The target is thioredoxin from Micromonosporaceae, and the binder is an antibody Fv. The site spans several target strands, a neighbouring helix and the adjoining loops.

Target sequence: MTLLAYFSAPWCAPCRKFGPLLTAEAQARGLSVQRFDVDRDARTSAQNGITSVPTVLVWRDGQVVDRFGQLPPAALRERLEAACGR

Starting Fv: VH: QVQLVQSGAEVKKPGSSVKVSCKASGGTLIIHAISWVRQAPGQGLEWMGWIFPFLRSDNYAQKFQGRVIITADESSNTAYMELNSLKSEDTAVYYCAKDLAGDPGSPEGDYGLGFDIWGQGTMVTVSS VL: DIVLTQTPLSLPVSLGDQASISCRSSQSLLYSDGNTYLHWYLQKPGQSPKLLIYKVSNRFSGVPDRFSGSGSGTDFTLKISRVEAEDLGVYFCSQDLSRSSITFGAGTKLELK

Here is the predicted structure of the unmutated complex.
């Protein structure tokens, strides 16, 4: 099972564009995205080493297998395709 | 639709431990935060802690830190709460409750909806 | 910890009455995303709690429109426009402004006169 954790914040201007893009591209591939706010979810964010936003963690089979920040659409699609179908 | 079914009632002596299970059906447990909330007889609700199994993240209310351990087992789709060093004031109904952490395609995939699904409760009685 | 104070603790009603339950928070529950993280639950006799209203005023799926929530900052109200028998039980407000510290009000028991 592959899952995405998306860390963001209301003060994060890049997150306003990237969040909807990530959601749409993940949904197109049947990937679940779990949203986290770095301030309301401060403990979870710290426990996962989140130091900047936006940040996406790709979790597969009990392990984080990829981590990335804001990406242009083509690069995002490549990362999500690599996350799928394994 | 997700349902949470908890293990049966327990009677315990002071100083012992209890481990309550919370099995999910109709959905996958690991994609949700699972909280444990207790209610002493005739009292209100008290949050104990949660687990996000997905990120192996947990948090405990300060009152229970060091006495409570919350875990999850993906293979059995079950969460557990273990409370150690039981005292008579730990006599309560213990509930597991699911939180929405956001999900693509859900109309209520919005973040921060509180506890949408609760288990039926497990009575734990601590007596000498 | 954020303290939630509910009033009244007991609310006797007749069926068909309007009911109003108050919850006051020791600090603002407004977050910088524009949301206010205050929720309402109903616990019917012998049952577990069920979500009614989330983020002040949003009715959860399947909750009748006779339930409404309002308020801002520190002061919140749950109203039932016409009490029905299935509405009897204990109402709790709850906050999760920080997911590291979740608290509940002491509850308001809605019961028949």

Binder residues are marked heavy or light, and unmarked residues belong to the target. Numbering runs sequentially along each chain rather than by an antibody scheme. All structures and binding effects here are computed predictions, not laboratory measurements.

## Variant 1

Problem: In CDR-H3, heavy P107 and E108 make no lasting target contact, while heavy Y111 lies against R35 and R40 and hydrogen-bonds to R40 and D41. What do heavy P107N, E108V and Y111H do to binding?

Solution: They improve predicted binding, and this variant becomes the current lead. Heavy N107 hydrogen-bonds to the backbone of T23, L31 and V33, heavy V108 touches T23 and R35, and heavy H111 bonds to Q34 and rests on F36. Heavy G109 now pairs backbone to backbone with V33 and R35. This strand-like pairing probably helps, though no single mutation can be credited.

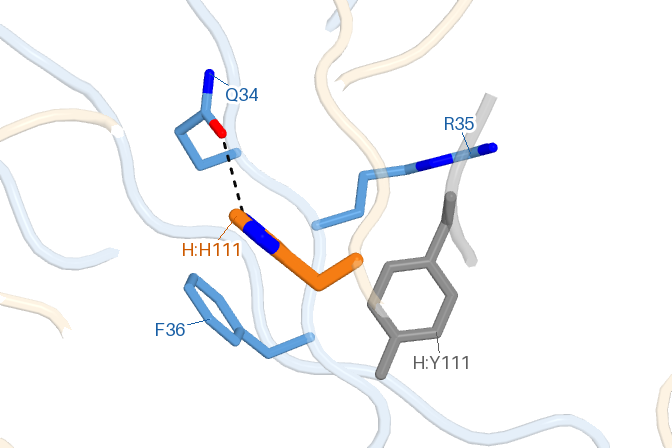
Heavy Y111H beside Q34, R35 and F36, with the old side chain gray, the new one orange and target residues blue. Here and below, any dashes link polar atoms that lie close in one sampled model; the text counts only contacts that most of the models share.

## Variant 2

Problem: Light S100, in CDR-L3, has no stable target partner. What is the net effect of light S100E?

Solution: No net effect is predicted, and the mutation is dropped. The glutamate touches R43 and hydrogen-bonds to its backbone, perhaps only repaying the cost of shedding water.

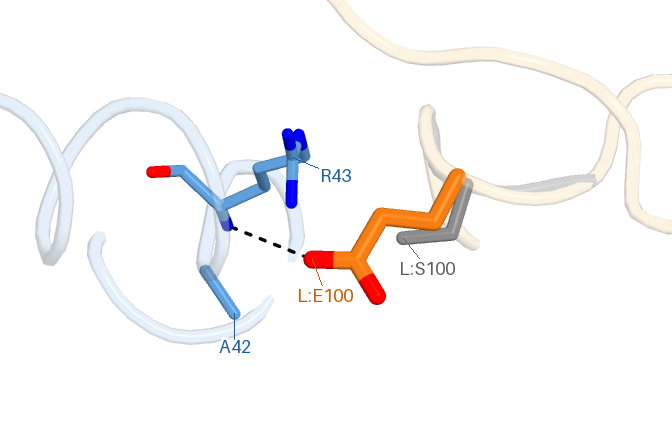
Light S100E beside A42 and R43.

## Variant 3

Problem: Heavy L55, in CDR-H2, rests against F36 and W59. Would the Fv bind better or worse after heavy L55M?

Solution: Neither: predicted binding is similar, so leucine stays. Methionine also reaches A5, F7 and T44, with a backbone hydrogen bond to N48. Ordering its flexible side chain may offset the extra packing.

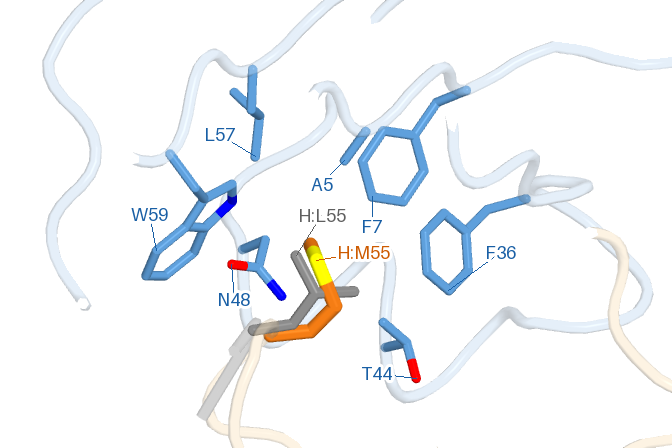
Heavy L55M among A5, F7, F36, T44, N48 and W59.

## Variant 4

Problem: Heavy G109 pairs with the backbone of V33 and R35, light N35 in CDR-L1 has no regular contact, and light D96 in CDR-L3 salt-bridges R40. Does a variant with heavy G109I, light N35D and light D96A outperform the current lead?

Solution: No, it is predicted to underperform and is discarded. Heavy I109 touches T23, V33 and R35 but loses the V33 pairing, light D35 remains unengaged, and light A96 keeps only a backbone bond to R40. The lost salt bridge is a plausible cause, although it is not tested alone.

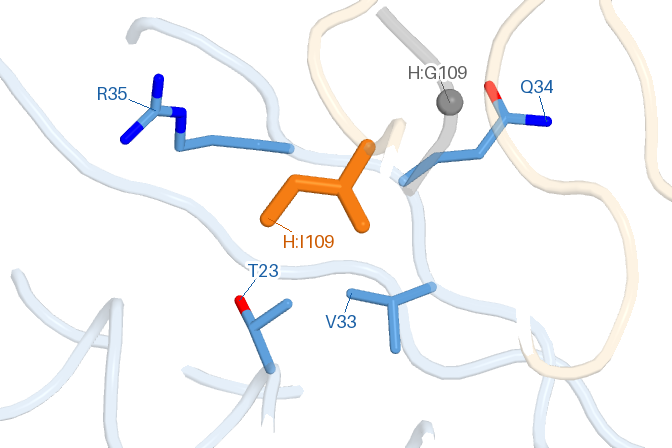
Heavy G109I beside T23, V33, Q34 and R35.

## Variant 5

Problem: Light D33, in CDR-L1, only grazes P10. What does light D33G do to binding?

Solution: It has no clear predicted effect and is not kept. Glycine grazes P10 too, suggesting that the acidic side chain contributes little.

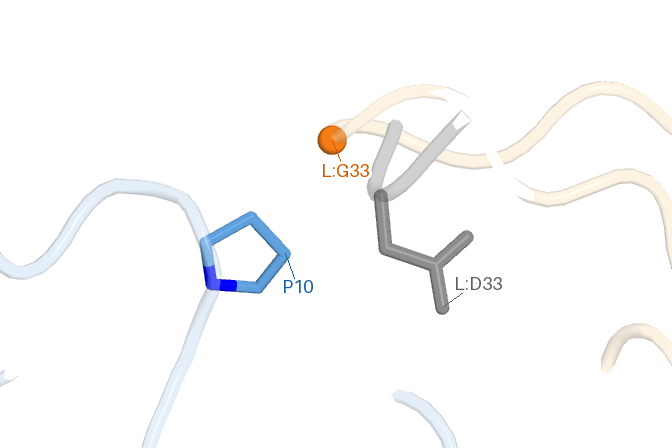
Light D33G near P10.

## Variant 6

Problem: Heavy L55 contacts F36 and W59, while heavy L100 in CDR-H3 has no consistent target contact. What is the net effect of heavy L55V with heavy L100F?

Solution: A net gain in binding is predicted, and both mutations enter the current lead. Heavy V55 sits against F36 and T44, its backbone bonding to N48, while heavy F100 stays unengaged. Compact valine may fit better, or phenylalanine may brace its loop, but the contacts do not settle this.

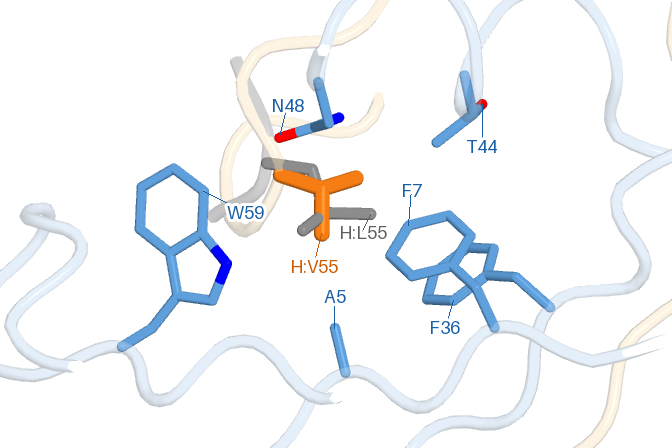
Heavy L55V among F36, T44, N48 and W59.

## Variant 7

Problem: Light S32, in CDR-L1, brushes P10. Would binding be better or worse after light S32V?

Solution: Neither: it is expected to be similar, so serine stays. Valine packs against P10, but this small peripheral contact seems to matter little.

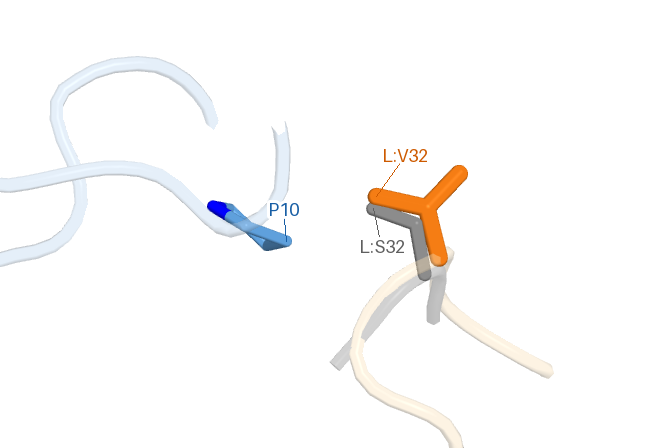
Light S32V near P10.

## Variant 8

Problem: Heavy V55 touches F36 and T44, and heavy D110 in CDR-H3 salt-bridges R35. Light Y31 in CDR-L1 lies against P10, D37 and R40 and hydrogen-bonds to D37. Does combining heavy V55Q, heavy D110Q and light Y31G outperform the current lead?

Solution: No, predicted binding is far worse, and none is kept. Heavy Q55 hydrogen-bonds to Q34 and W59, but heavy Q110 scarcely reaches R35 and light G31 loses the tyrosine's contacts. Removing a charge pair and an aromatic ring probably outweighs the new bonds.

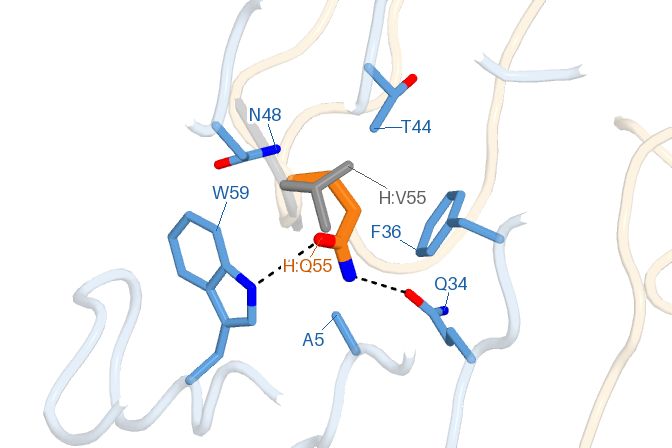
Heavy V55Q among Q34, F36, T44, N48 and W59.

## Variant 9

Problem: Heavy S57, in CDR-H2, hydrogen-bonds to T44 and Q47 on the helix. How does heavy S57G affect binding?

Solution: Modelled binding is about the same, and serine stays. Glycine merely skims Q47, so the lost bonds may be worth little more than bonds to water.

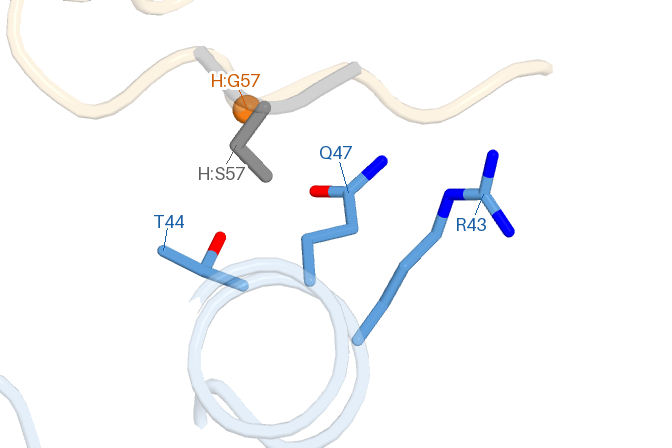
Heavy S57G beside R43, T44 and Q47.

## Variant 10

Problem: Heavy D110 pairs with the charge of R35, and light D33 grazes P10. What is the net effect of heavy D110L with light D33M?

Solution: A net loss in binding is predicted, so both are dropped. Heavy L110 lies against R35 without balancing its charge, and light M33 only brushes P10 and R16. Since light D33G is tolerated, the missing salt bridge is the likelier cause.

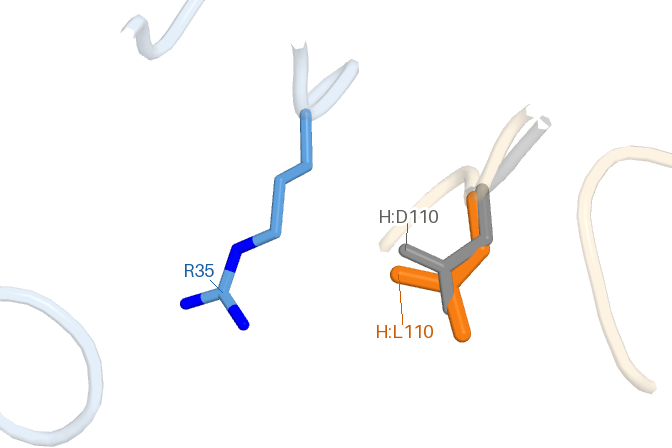
Heavy D110L beside R35.

## Variant 11

Problem: Heavy N59 in CDR-H2 touches R43, heavy D110 salt-bridges R35, and light Y31 contacts P10, D37 and R40. Would binding be better or worse after heavy N59E, heavy D110Y and light Y31R?

Solution: Worse, according to the prediction, and the current lead stands. Heavy E59 gains a salt bridge to R43, but heavy Y110 merely leans on R35 and light R31 touches only R40. The new charge pair apparently cannot replace the bonds lost at R35 and D37.

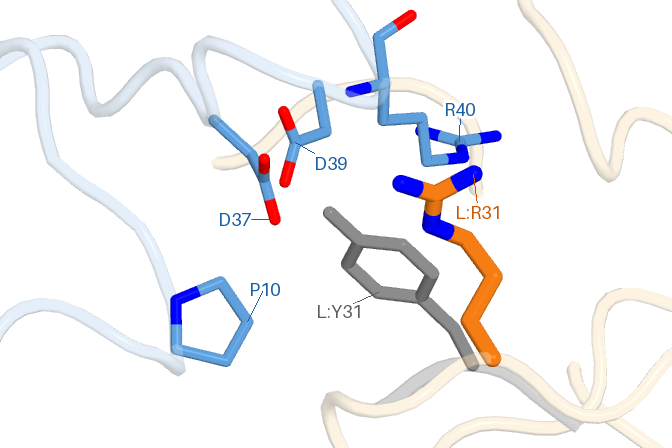
Light Y31R near P10, D37, D39 and R40.

## Variant 12

Problem: Heavy G109 holds V33 and R35 through backbone hydrogen bonds. Does heavy G109I on its own outperform the current lead?

Solution: Yes, it is predicted to bind better and becomes the current lead. Isoleucine keeps both pairings and adds packing against S32 and Q34, which likely explains the gain, as β-branched residues suit strands. The loss in variant 4 therefore seems to come from its light-chain mutations or from the combination.

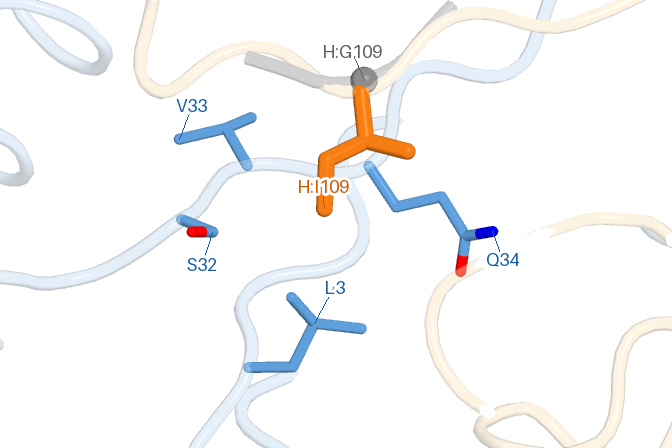
Heavy G109I beside L3, S32, V33 and Q34.

## Variant 13

Problem: Heavy R56 in CDR-H2 rests on W59 and hydrogen-bonds to the G62 backbone, while heavy I109 covers S32 and Q34. What do heavy R56W and I109T do to binding?

Solution: They impair predicted binding and are discarded. Heavy W56 makes only glancing contacts and loses the G62 bond, while heavy T109 keeps the strand pairing but leaves S32. Either loss could be responsible.

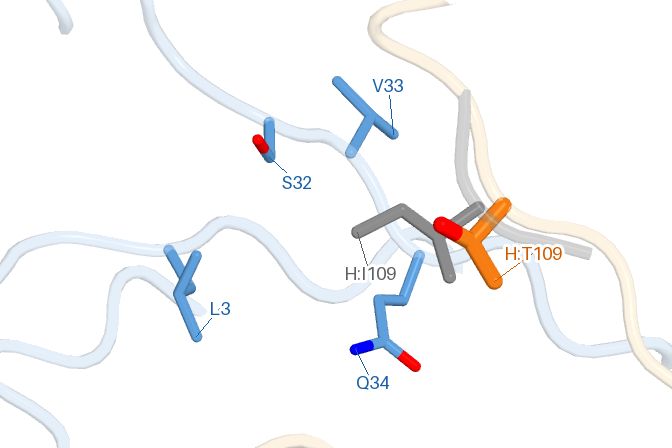
Heavy I109T beside L3, S32, V33 and Q34.

## Variant 14

Problem: Heavy D58, in CDR-H2, salt-bridges R43 and hydrogen-bonds to Q47, and its backbone bonds to both. What is the net effect of heavy D58W?

Solution: No net effect is predicted, and aspartate stays. Tryptophan retains just the backbone bonds, suggesting that this salt bridge is dispensable.

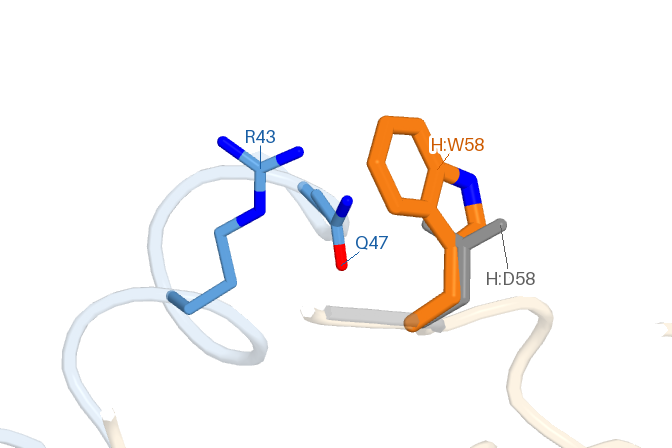
Heavy D58W beside R43 and Q47.

## Variant 15

Problem: Heavy F52 in CDR-H2 touches F36. Heavy N107 lies against Q27 and bonds to the backbone of T23, L31 and V33. Would binding be better or worse after heavy F52L and N107S?

Solution: It is expected to be worse, so neither is kept. Heavy L52 still meets F36, but heavy S107 retains only the V33 pairing. Serine is probably too short to replace the amide, though losing the aromatic ring may also count.

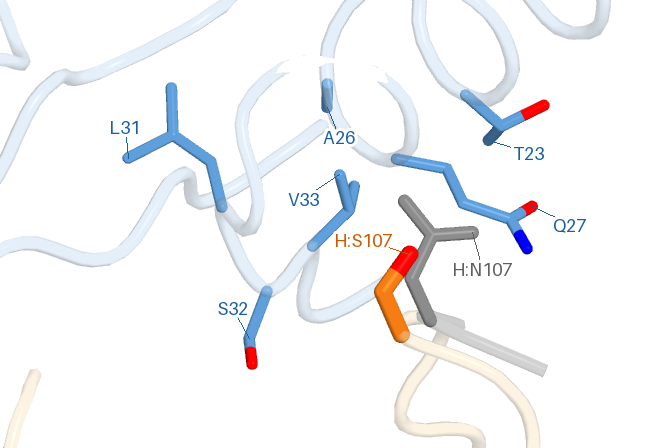
Heavy N107S among T23, Q27, L31 and V33.

## Variant 16

Problem: Light D33 now rests against P10. Does the light D33V variant outperform the current lead?

Solution: No, they are predicted to perform alike, and aspartate stays. Valine makes no lasting contact, while light S32 picks up P10, possibly compensating.

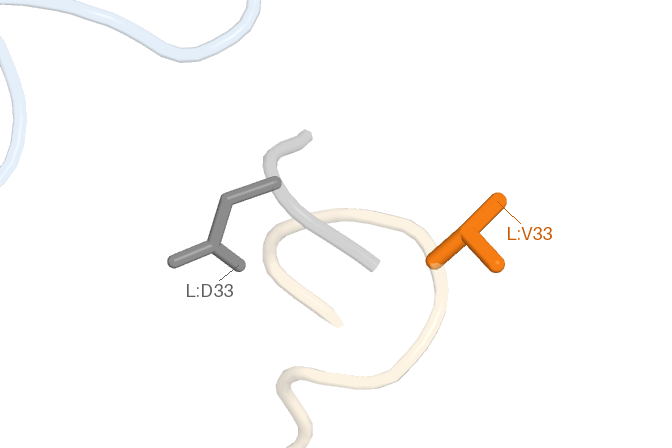
Light D33V, with no target residue near enough to be drawn.

## Variant 17

Problem: Light S32 makes only faint contact with P10. What does light S32G do to binding?

Solution: Predicted binding is much the same, and the current lead stands. Glycine also brushes P10, so the hydroxyl appears unnecessary.

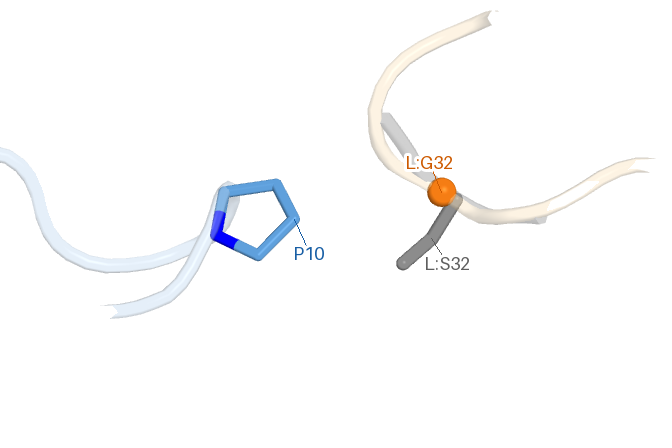
Light S32G near P10.

## What the predictions favor

The best design is variant 12, carrying heavy L55V, L100F, P107N, E108V, G109I and Y111H with an unchanged light chain. Its interface is modelled with confidence, and its predicted binding is far better than that of the starting Fv.

Final Fv: VH: QVQLVQSGAEVKKPGSSVKVSCKASGGTLIIHAISWVRQAPGQGLEWMGWIFPFVRSDNYAQKFQGRVIITADESSNTAYMELNSLKSEDTAVYYCAKDFAGDPGSNVIDHGLGFDIWGQGTMVTVSS VL: DIVLTQTPLSLPVSLGDQASISCRSSQSLLYSDGNTYLHWYLQKPGQSPKLLIYKVSNRFSGVPDRFSGSGSGTDFTLKISRVEAEDLGVYFCSQDLSRSSITFGAGTKLELK

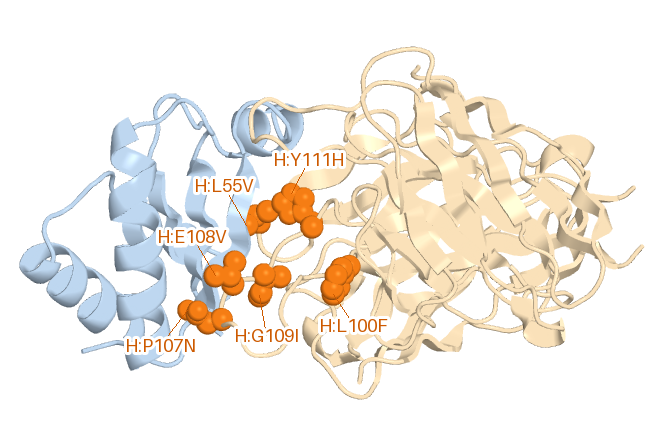
The final complex, with the target pale blue, the binder pale orange and side chains that differ from the start as orange spheres.

The predictions favor a CDR-H3 that pairs with the target strand at V33 and R35. Isoleucine at heavy 109 is the one gain shown in isolation. Around it, combined mutations support an amide at heavy 107, a small hydrophobic residue at heavy 108, an acid facing R35 at heavy 110, and histidine at heavy 111.

In the favored CDR-H2, heavy F52, F54 and a nonpolar residue at heavy 55 cover the patch around F36 and W59, while heavy R56 reaches the G62 backbone. The favored light chain keeps tyrosine at light 31 for D37 and R40, and an acid at light 96 for R40.

The single mutations tried at light 32, 33 and 100 and heavy 57 and 58 make little predicted difference. The changes to avoid, each seen only alongside others, are removing the acids that face R35 and R40, replacing light Y31 or heavy R56, and shrinking heavy F52, N107 or I109.